The target is a phage antirepressor KilAC domain-containing protein from Pseudomonas.

Target sequence: MNRTIDQAAELLRQPPQQFRNRLKALGVLTKDSQLESRYEGSGYLFTRTKHYMNRGLGREVPYHVVMITERGIAYLAERLDIPYKEEAA

Starting nanobody, numbered sequentially along the chain: QVQLQESGGGLVQPGGSLRLSCAASGRISSNSTVSWFRQAPGKEREFVAVAKWSGDSAFYADSVQGRFTVSRDDAKNTVYLQMNSLKPEDTAVYYCAIRQFIGIESSLRYWGQGTQVTVSA

Co-folded model of the target and the binder:
């Protein structure tokens, strides 16, 4: 199951903004909360493009969402020293 | 390489306070993390707290949240664990550890020797 950053923070019992700040400090996210390029294709995190209707422009506009894989949750927990137990399959 | 030395442990009554120090020698990158662990006799080592070496926000185990605080003195290359409202279950050897990251797949981990904290009436 892939998770957004906020969903991952909830799973790891981290305050969402604190969790984002830790990911930026770790070099996982840029200052603009985009995924650092070195993590693309890592199997831990990836970027998904979504769209929304922009009322000001009258058209769909793309935006990027950072997603965290199941492996990515365990990876981040270990590197951040967050206690985490993987669920049994 | 990095060497760590904890200090500040001792005997204290329940409800008391102690401040532990973790002094580092050697170069520590700003993106490294510092963690506190503890181990009571006959038990597995458990996580206490973690912070970025450069002084970002800290995360705490539920059992110590609100009672323990991590702080840092950049000039002394030292991290502190302030322990308030101590309980007998906090009795343990406390360790600090540093993790330095090497790319996305690797890291180096350094441990201190530990300092004993005993909370007893």
């Amino acid at each position: 199951m892939n998770r957004t950053i906020d969903q991952a923070a909830e799973l790891l019992r981290q305050p969402p903004q604190q969790f984002r700040n830790r990911l930026k400090a770790l070099g996982v996210l840029t200052k603009d909360s985009q995924l650092e390029s070195r993590y693309e294709g890592s199997g831990y995190l990836f970027t998904r493009t979504k769209h929304y209707m922009n009322r000001g422009l009258g058209r769909e506009v793309p935006y990027h969402v950072v997603m965290i894989t199941e492996r990515g949750i365990a990876y981040l927990a270990e590197r951040l020293d967050i206690p985490y137990k993987e669920e049994a399959a | 390489q990095v060497q760590l030395q904890e200090s500040g442990g001792g005997l204290v009554q329940p409800g008391g306070s102690l401040r532990l120090s973790c002094a580092a020698s050697g170069r520590i990158s700003s993106n490294s993390t510092v963690s506190w662990f503890r181990q009571a006799p006959g038990k597995e080592r458990e996580f206490v707290a973690v912070a970025k070496w450069s002084g970002d926000s800290a995360f705490y185990a539920d059992s110590v949240q609100g009672r323990f605080t991590v702080s840092r003195d950049d000039a002394k290359n030292t991290v502190y664990l302030q322990m308030n409202s101590l309980k007998p279950e906090d009795t343990a050897v406390y360790y600090c550890a540093i993790r330095q990251f090497i790319g996305i797949e690797s890291s180096l981990r350094y441990w201190g020797q530990g300092t004993q904290v005993t909370v007893s009436a």

Every structure and every effect on binding described here is computed, and none has been measured.

## Mutant 1

We begin in the binder's CDR3 with Arg99→Met, Gly103→Trp and Glu105→Met. The starting design has no reliable placement on the target, so the old residues have no known partners. The mutant ranks worse. Exchanging two charges and a glycine for hydrophobic side chains leaves the pose unresolved.

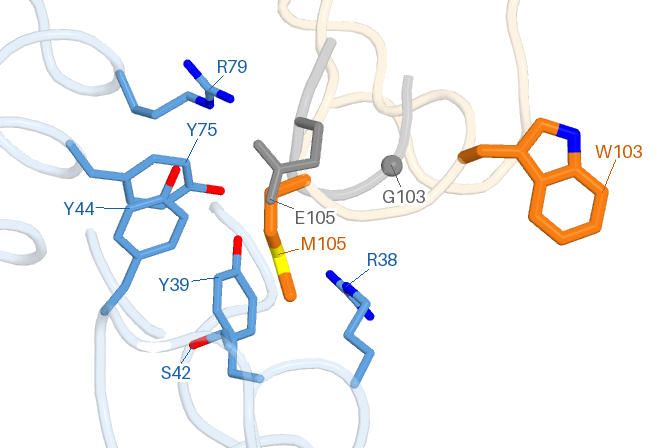
Glu105→Met and Gly103→Trp near target Arg38, Tyr39 and Tyr44, with old side chains gray, new ones orange and target residues blue. In every panel, a dashed line is a polar contact in that particular model; the text goes by what most predictions agree on, which may be fewer bonds.

## Mutant 2

Again from the start, we take Phe59→Glu in CDR2 with Ile102→Asn and Ser106→Arg in CDR3, none with established contacts. This more polar set also ranks worse. Its placement is uncertain, so contacts offer no explanation.

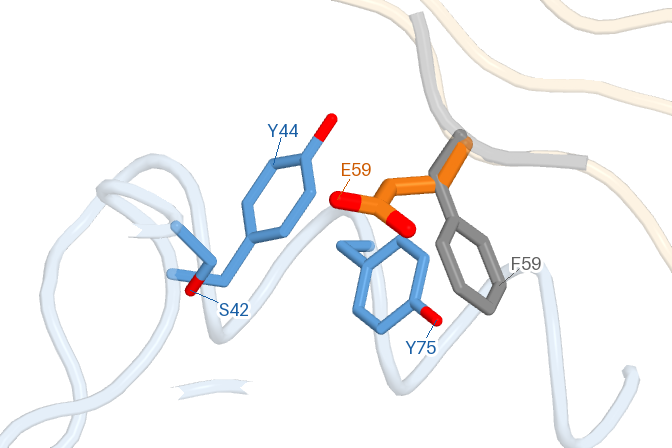
Phe59→Glu with target Ser42, Tyr44 and Tyr75, the old binder overlaid on the new pose.

## Mutant 3

Now each loop gets a swap: Ser35→Tyr in CDR1, Phe59→Met in CDR2 and Ser107→Asp in CDR3. The old partners are again unknown. The result ranks below the start, still without a dependable pose.

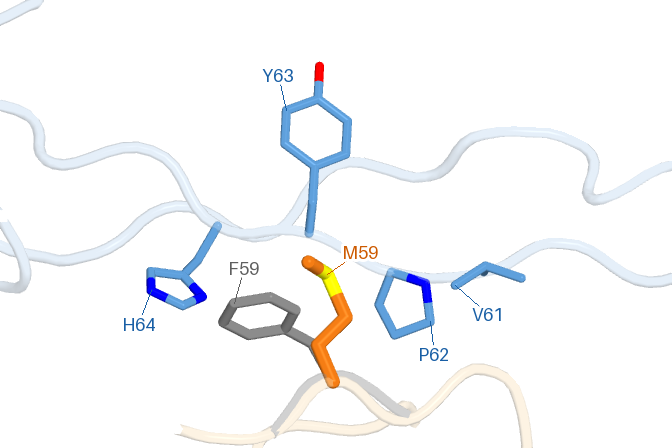
Phe59→Met with target Val61, Pro62, Tyr63 and His64, the old binder overlaid on the new pose.

## Mutant 4

Arg99→Val, Ile102→Leu and Arg109→Gly remove two positive charges from CDR3, at positions with no assigned contacts. The mutant ranks worse, and with the docking unresolved, we cannot say why.

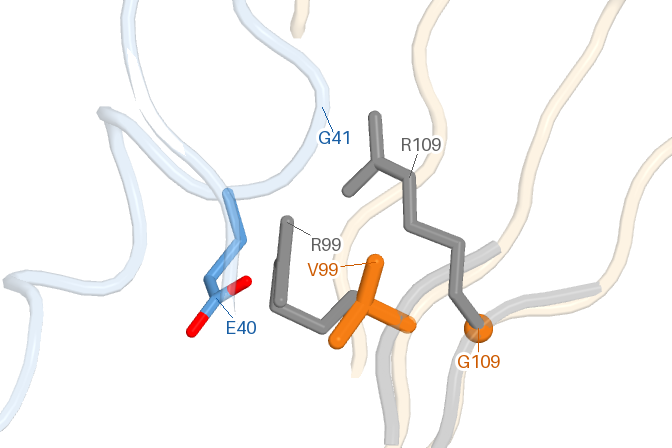
Arg99→Val and Arg109→Gly with target Glu40 and Gly41, the old binder overlaid on the new pose.

## Mutant 5

Lys52→Ser shortens a CDR2 side chain whose partners are unknown. The ranking is essentially unchanged. No trustworthy pose emerges, and the start remains the running best.

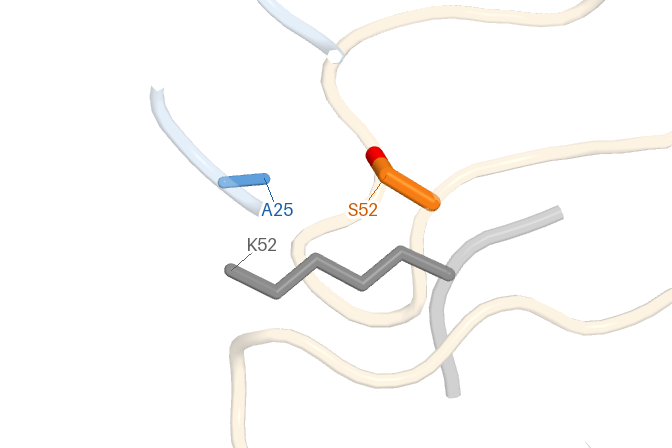
Lys52→Ser beside target Ala25.

## Mutant 6

Next come Asp56→Glu in CDR2 with Arg99→Lys and Phe101→Gln in CDR3, again at positions without known contacts. The modelled interface improves greatly, and all three swaps enter the running best.

Now we have a pose to read. The binder's Lys99 forms salt bridges with target Glu78 and Asp81, hydrogen-bonds to the Glu78 backbone and rests against Arg79. Binder Gln101 lies against target Leu26 and hydrogen-bonds to Tyr39, Tyr75 and Arg79, while binder Glu56 finds no consistent partner. A lysine between two acids plausibly helps anchor the loop, but the swaps arrive together and share the credit.

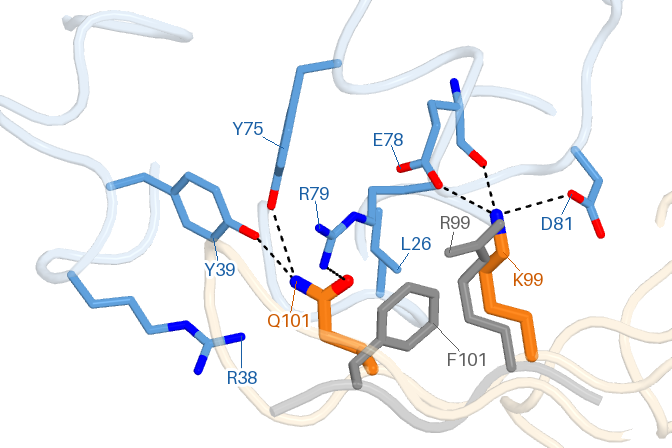
Phe101→Gln and Arg99→Lys with target Leu26, Tyr39, Tyr75, Glu78, Arg79 and Asp81.

## Mutant 7

We combine Lys52→Ser and Ser57→Tyr in CDR2 with Gln101→Phe in CDR3. Both old CDR2 residues lie against target Arg22, with Ser57 also touching Gln18, and Gln101 has the contacts we just saw. The mutant ranks better, so all three carry forward.

Ser52 still meets target Arg22. Tyr57 keeps the serine's contacts and adds a hydrogen bond to target Gln14. The restored Phe101 gives up the glutamine's hydrogen bonds and sits against target Leu26 and Arg79, so those bonds appear dispensable. Aromatic rings suit the long side chains of this surface, which may explain the gain.

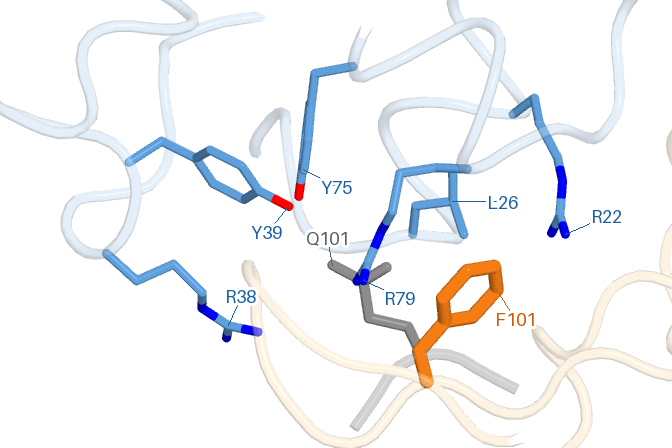
Gln101→Phe among target Arg22, Leu26, Tyr39, Tyr75 and Arg79.

## Mutant 8

Tyr57→Ser reverses one of those CDR2 swaps, removing the residue that touches target Gln14, Gln18 and Arg22. The modelled interface deteriorates sharply. Serine reaches only Gln18, and the binder's Asn31 and Thr33 lose their hydrogen bonds to target Arg22. This single swap shows that the tyrosine matters, perhaps because it holds the arginine where CDR1 can reach it.

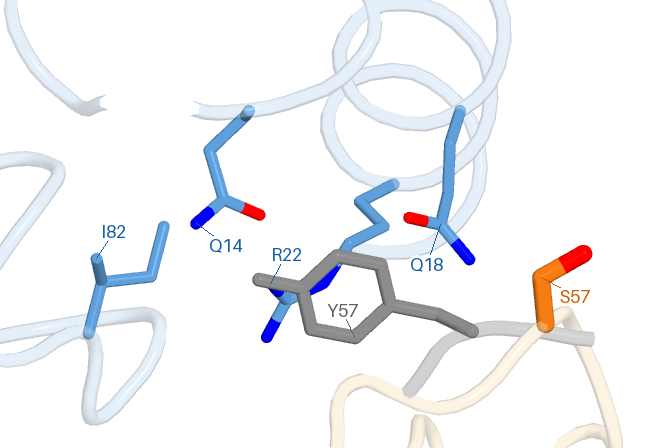
Tyr57→Ser with target Gln14, Gln18, Arg22 and Ile82.

## Mutant 9

Ala58→Thr changes a CDR2 residue whose backbone hydrogen-bonds to target Gln18. The modelled interface improves, and Thr58 joins the running best.

The backbone bond stays, and the differences appear elsewhere. Binder Glu56 now lies against target Asn21 and Arg22, binder Thr33 moves its hydrogen bond from target Arg22 to Asp81, and binder Tyr57 loses its bond to target Gln14. Threonine's branched side chain favors an extended backbone, so it may help by adjusting how the loop sits.

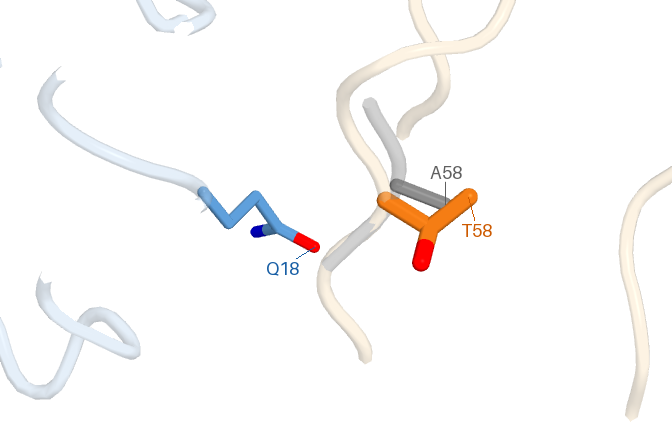
Ala58→Thr beside target Gln18.

## Mutant 10

Val50→Tyr enlarges a CDR2 residue that only grazes target Leu80, Asp81 and Ile82. This mutant ranks far worse. The tyrosine does reach target Arg22 and Leu80, but binder Asn31 loses its backbone bond to Arg22, and binder Thr33 loses its hold on Asp81. The ring probably crowds out existing interactions: light contact need not mean spare room.

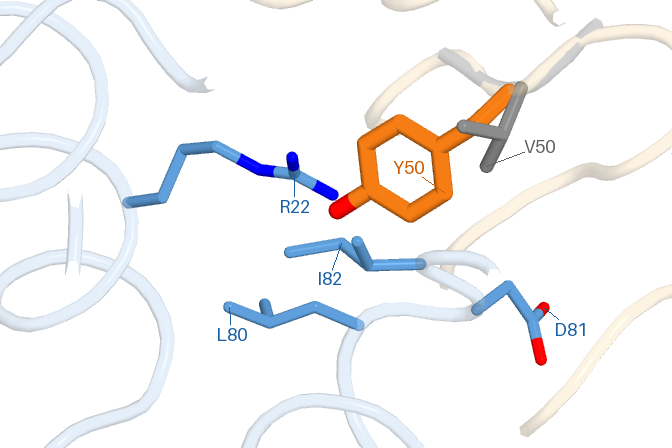
Val50→Tyr with target Arg22, Leu80, Asp81 and Ile82.

## Mutant 11

Here we make Ser32→Tyr and Thr33→Tyr in CDR1 and Arg109→His in CDR3. Ser32 brushes target Arg22, while Thr33 hydrogen-bonds to target Asp81 and Arg109 forms a salt bridge with it. The ranking falls steeply, and the pose becomes unreliable. Replacing two partners of Asp81, one with a bulky ring and one with a mostly neutral histidine, is a likely cause.

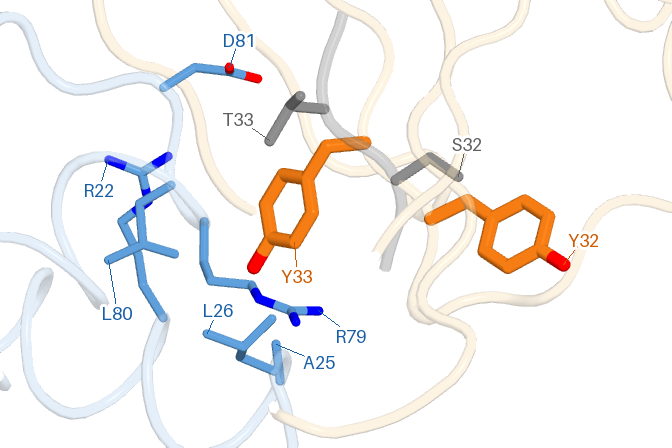
Thr33→Tyr and Ser32→Tyr with target Arg22, Leu26, Arg79 and Asp81.

## Mutant 12

Three serines change: Ser32→Glu in CDR1, and Ser52→Ile and Ser54→Asp in CDR2. Ser52 rests against target Arg22, and the other two skim it, Ser54 also skimming Ala25. The modelled interface deteriorates badly.

Neither new acid finds a steady partner, despite the nearby arginine. Ile52 only grazes target Arg22 and Ala25, and binder Asn31 loses its backbone bond to Arg22. Small residues may fit this region better, though we cannot separate the swaps.

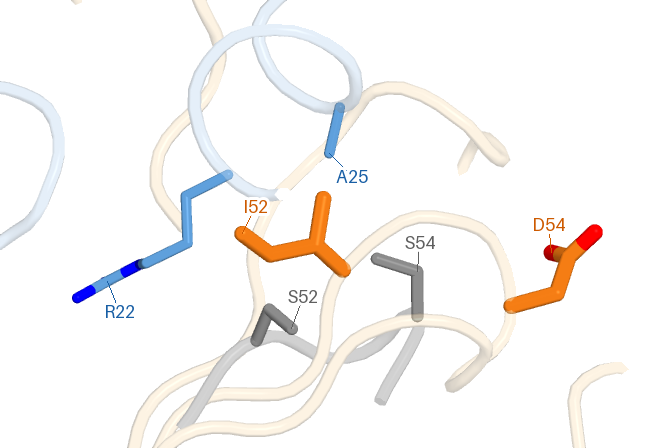
Ser52→Ile and Ser54→Asp near target Arg22 and Ala25.

## Mutant 13

Glu56→Asn and Tyr57→Ser in CDR2 come with Ile104→Leu in CDR3. In the running best, Glu56 forms a salt bridge with target Arg22, and Tyr57 lies along Gln18, Arg22 and Leu80, hydrogen-bonding to the Leu80 backbone. Ile104 sits against target Arg38 and Tyr39, its backbone bonded to Tyr75.

The mutant ranks much worse and has no credible placement. Losing the tyrosine was costly by itself earlier, and removing the neighboring charge may add to that. The leucine's effect is unknown.

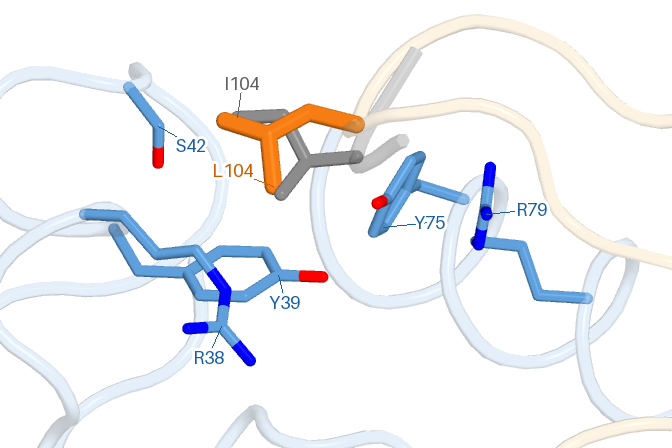
Ile104→Leu with target Arg38, Tyr39, Tyr75 and Arg79.

## Mutant 14

Lys99→Arg keeps the positive charge in CDR3, where lysine pairs with target Glu78 and Asp81 and bonds to the Glu78 backbone. The modelled interface deteriorates substantially.

Arginine makes the same bonds, so its own contacts do not explain the drop. Elsewhere, binder Ser35 and Val50 replace Thr33 in pressing against target Asp81, and binder Glu56 loses packing against Asn21 and Arg22. The broader guanidinium group may shift the whole binder. This also suggests that lysine contributed to the gain in mutant 6.

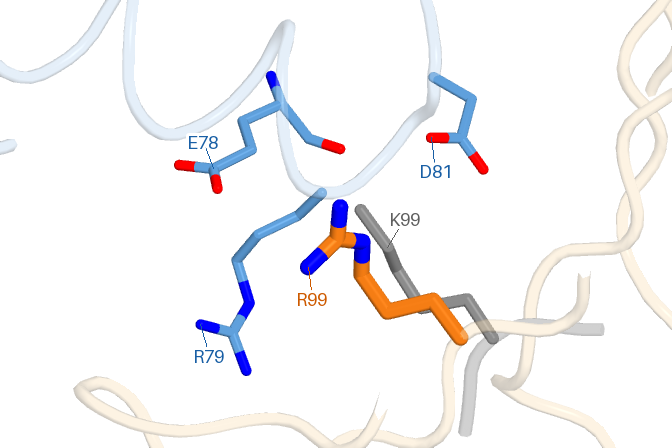
Lys99→Arg with target Glu78, Arg79 and Asp81.

## Mutant 15

We take Ser35→Gln in CDR1 with Phe101→Leu and Ile104→Thr in CDR3. Ser35 hydrogen-bonds to target Asp81, Phe101 covers target Leu26 and Arg79, and Ile104 meets target Arg38 and Tyr39. The result ranks far below the running best, with its docking uncertain. Smaller CDR3 side chains may cover too little surface, or glutamine may be too long beside Asp81.

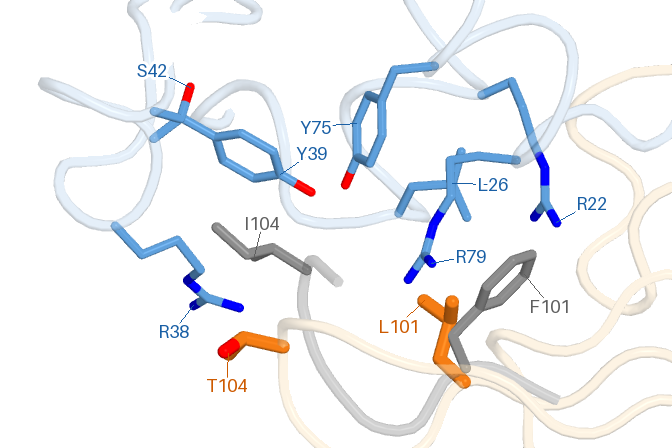
Ile104→Thr and Phe101→Leu with target Leu26, Arg38, Tyr39 and Arg79, the mutant overlaid on the earlier pose.

## Mutant 16

Asn31→Met in CDR1 accompanies Glu56→Trp and Phe59→Glu in CDR2. Asn31's backbone and Glu56's carboxylate both engage target Arg22, and Phe59 lies against target Arg13, Gln14 and Ile82. The mutant ranks far worse, and no convincing pose remains. Giving up a salt bridge while putting a charge beside the hydrophobic Ile82 could account for that.

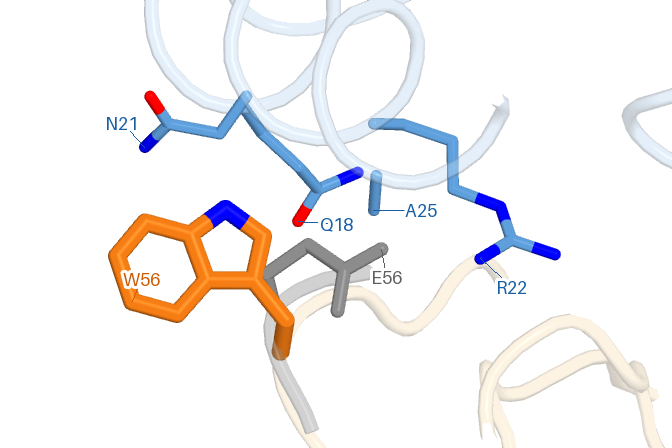
Glu56→Trp with target Gln18, Asn21, Arg22 and Ala25, the mutant overlaid on the earlier pose.

## Mutant 17

Now we try Thr58→Arg and Phe59→Gly in CDR2 with Ser107→Tyr in CDR3. Thr58's backbone bonds to target Gln18, Phe59 covers target Arg13, Gln14 and Ile82, and Ser107 just reaches target Glu78 and Arg79. A large drop in rank follows, and the placement becomes doubtful. Glycine removes the ring and probably loosens the strand, though either enlarged residue could also interfere.

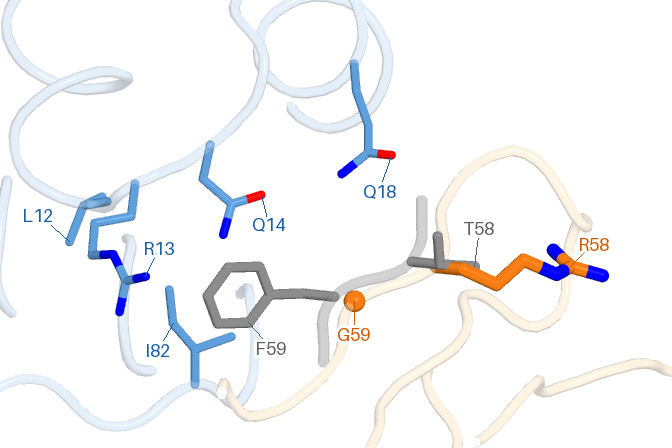
Phe59→Gly and Thr58→Arg with target Arg13, Gln14, Gln18 and Ile82, the mutant overlaid on the earlier pose.

## Mutant 18

Tyr57→Val replaces the CDR2 residue that spans target Gln18, Arg22 and Leu80. The modelled interface deteriorates markedly. Valine touches only Arg22 and cannot supply the hydroxyl bond to the Leu80 backbone. Binder Glu56 also loses its salt bridge to target Arg22. Hydrophobic character alone seems insufficient here, since valine, like serine, lacks tyrosine's reach.

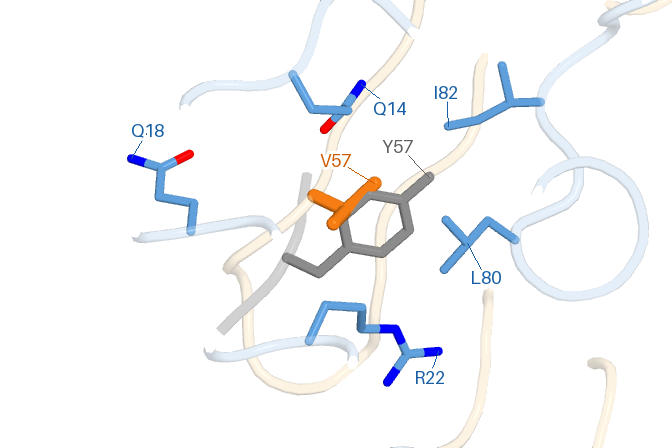
Tyr57→Val with target Gln18, Arg22, Leu80 and Ile82.

## Mutant 19

Tyr57→Trp in CDR2 comes with Phe101→Asn and Glu105→Arg in CDR3. Tyr57 spans target Gln18, Arg22 and Leu80, Phe101 meets target Leu26 and Arg79, and Glu105 hydrogen-bonds to target Tyr44. The mutant ranks much worse and cannot be placed reliably. Tryptophan lacks the hydroxyl, asparagine covers less surface and arginine reverses a charge, and any of these could be responsible.

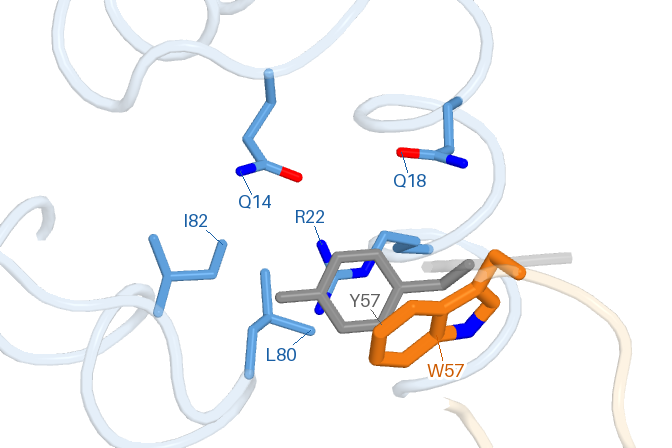
Tyr57→Trp with target Gln14, Gln18, Arg22 and Leu80.

## What the predictions favor

The overall best is mutant 9, which carries Lys52→Ser, Asp56→Glu, Ser57→Tyr, Ala58→Thr and Arg99→Lys. It ranks far better than the start, with moderate confidence in its predicted interface.

Final sequence: QVQLQESGGGLVQPGGSLRLSCAASGRISSNSTVSWFRQAPGKEREFVAVASWSGEYTFYADSVQGRFTVSRDDAKNTVYLQMNSLKPEDTAVYYCAIKQFIGIESSLRYWGQGTQVTVSA

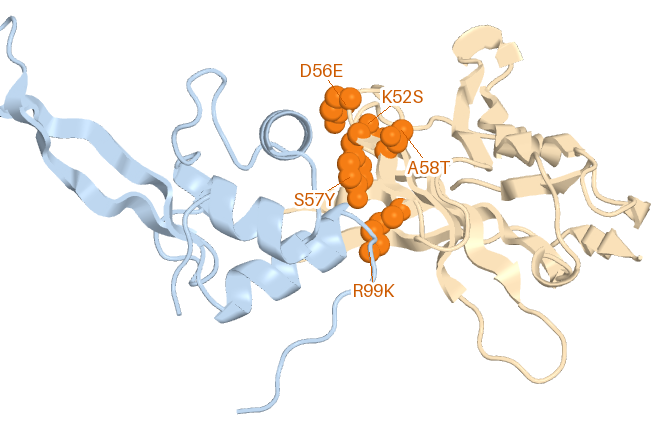
The final complex, with the target pale blue, the binder pale orange and the side chains that differ from the start as orange spheres.

The predictions favor a binder that surrounds the target's Arg22 and Asp81. Around Arg22, that means tyrosine at binder position 57, with an acid at 56 and threonine at 58. Around Asp81, it means lysine at 99, which also reaches target Glu78, supported by the small hydroxyl residues Thr33 and Ser35 and the positive Arg109. Single swaps give the clearest evidence for Tyr57, Thr58 and Lys99.

The other preferences rest on modelled contacts and combined swaps. Binder Phe101 covers target Leu26 and Arg79, Phe59 covers Arg13 and Ile82, Ile104 meets Arg38 and Tyr39, and Glu105 bonds to Tyr44.

The predictions argue against a large ring at binder position 50, a short side chain at 57 and arginine at 99. More tentatively, they discourage enlarging the small residues facing target Arg22 and Asp81, or adding acids merely because an arginine is nearby.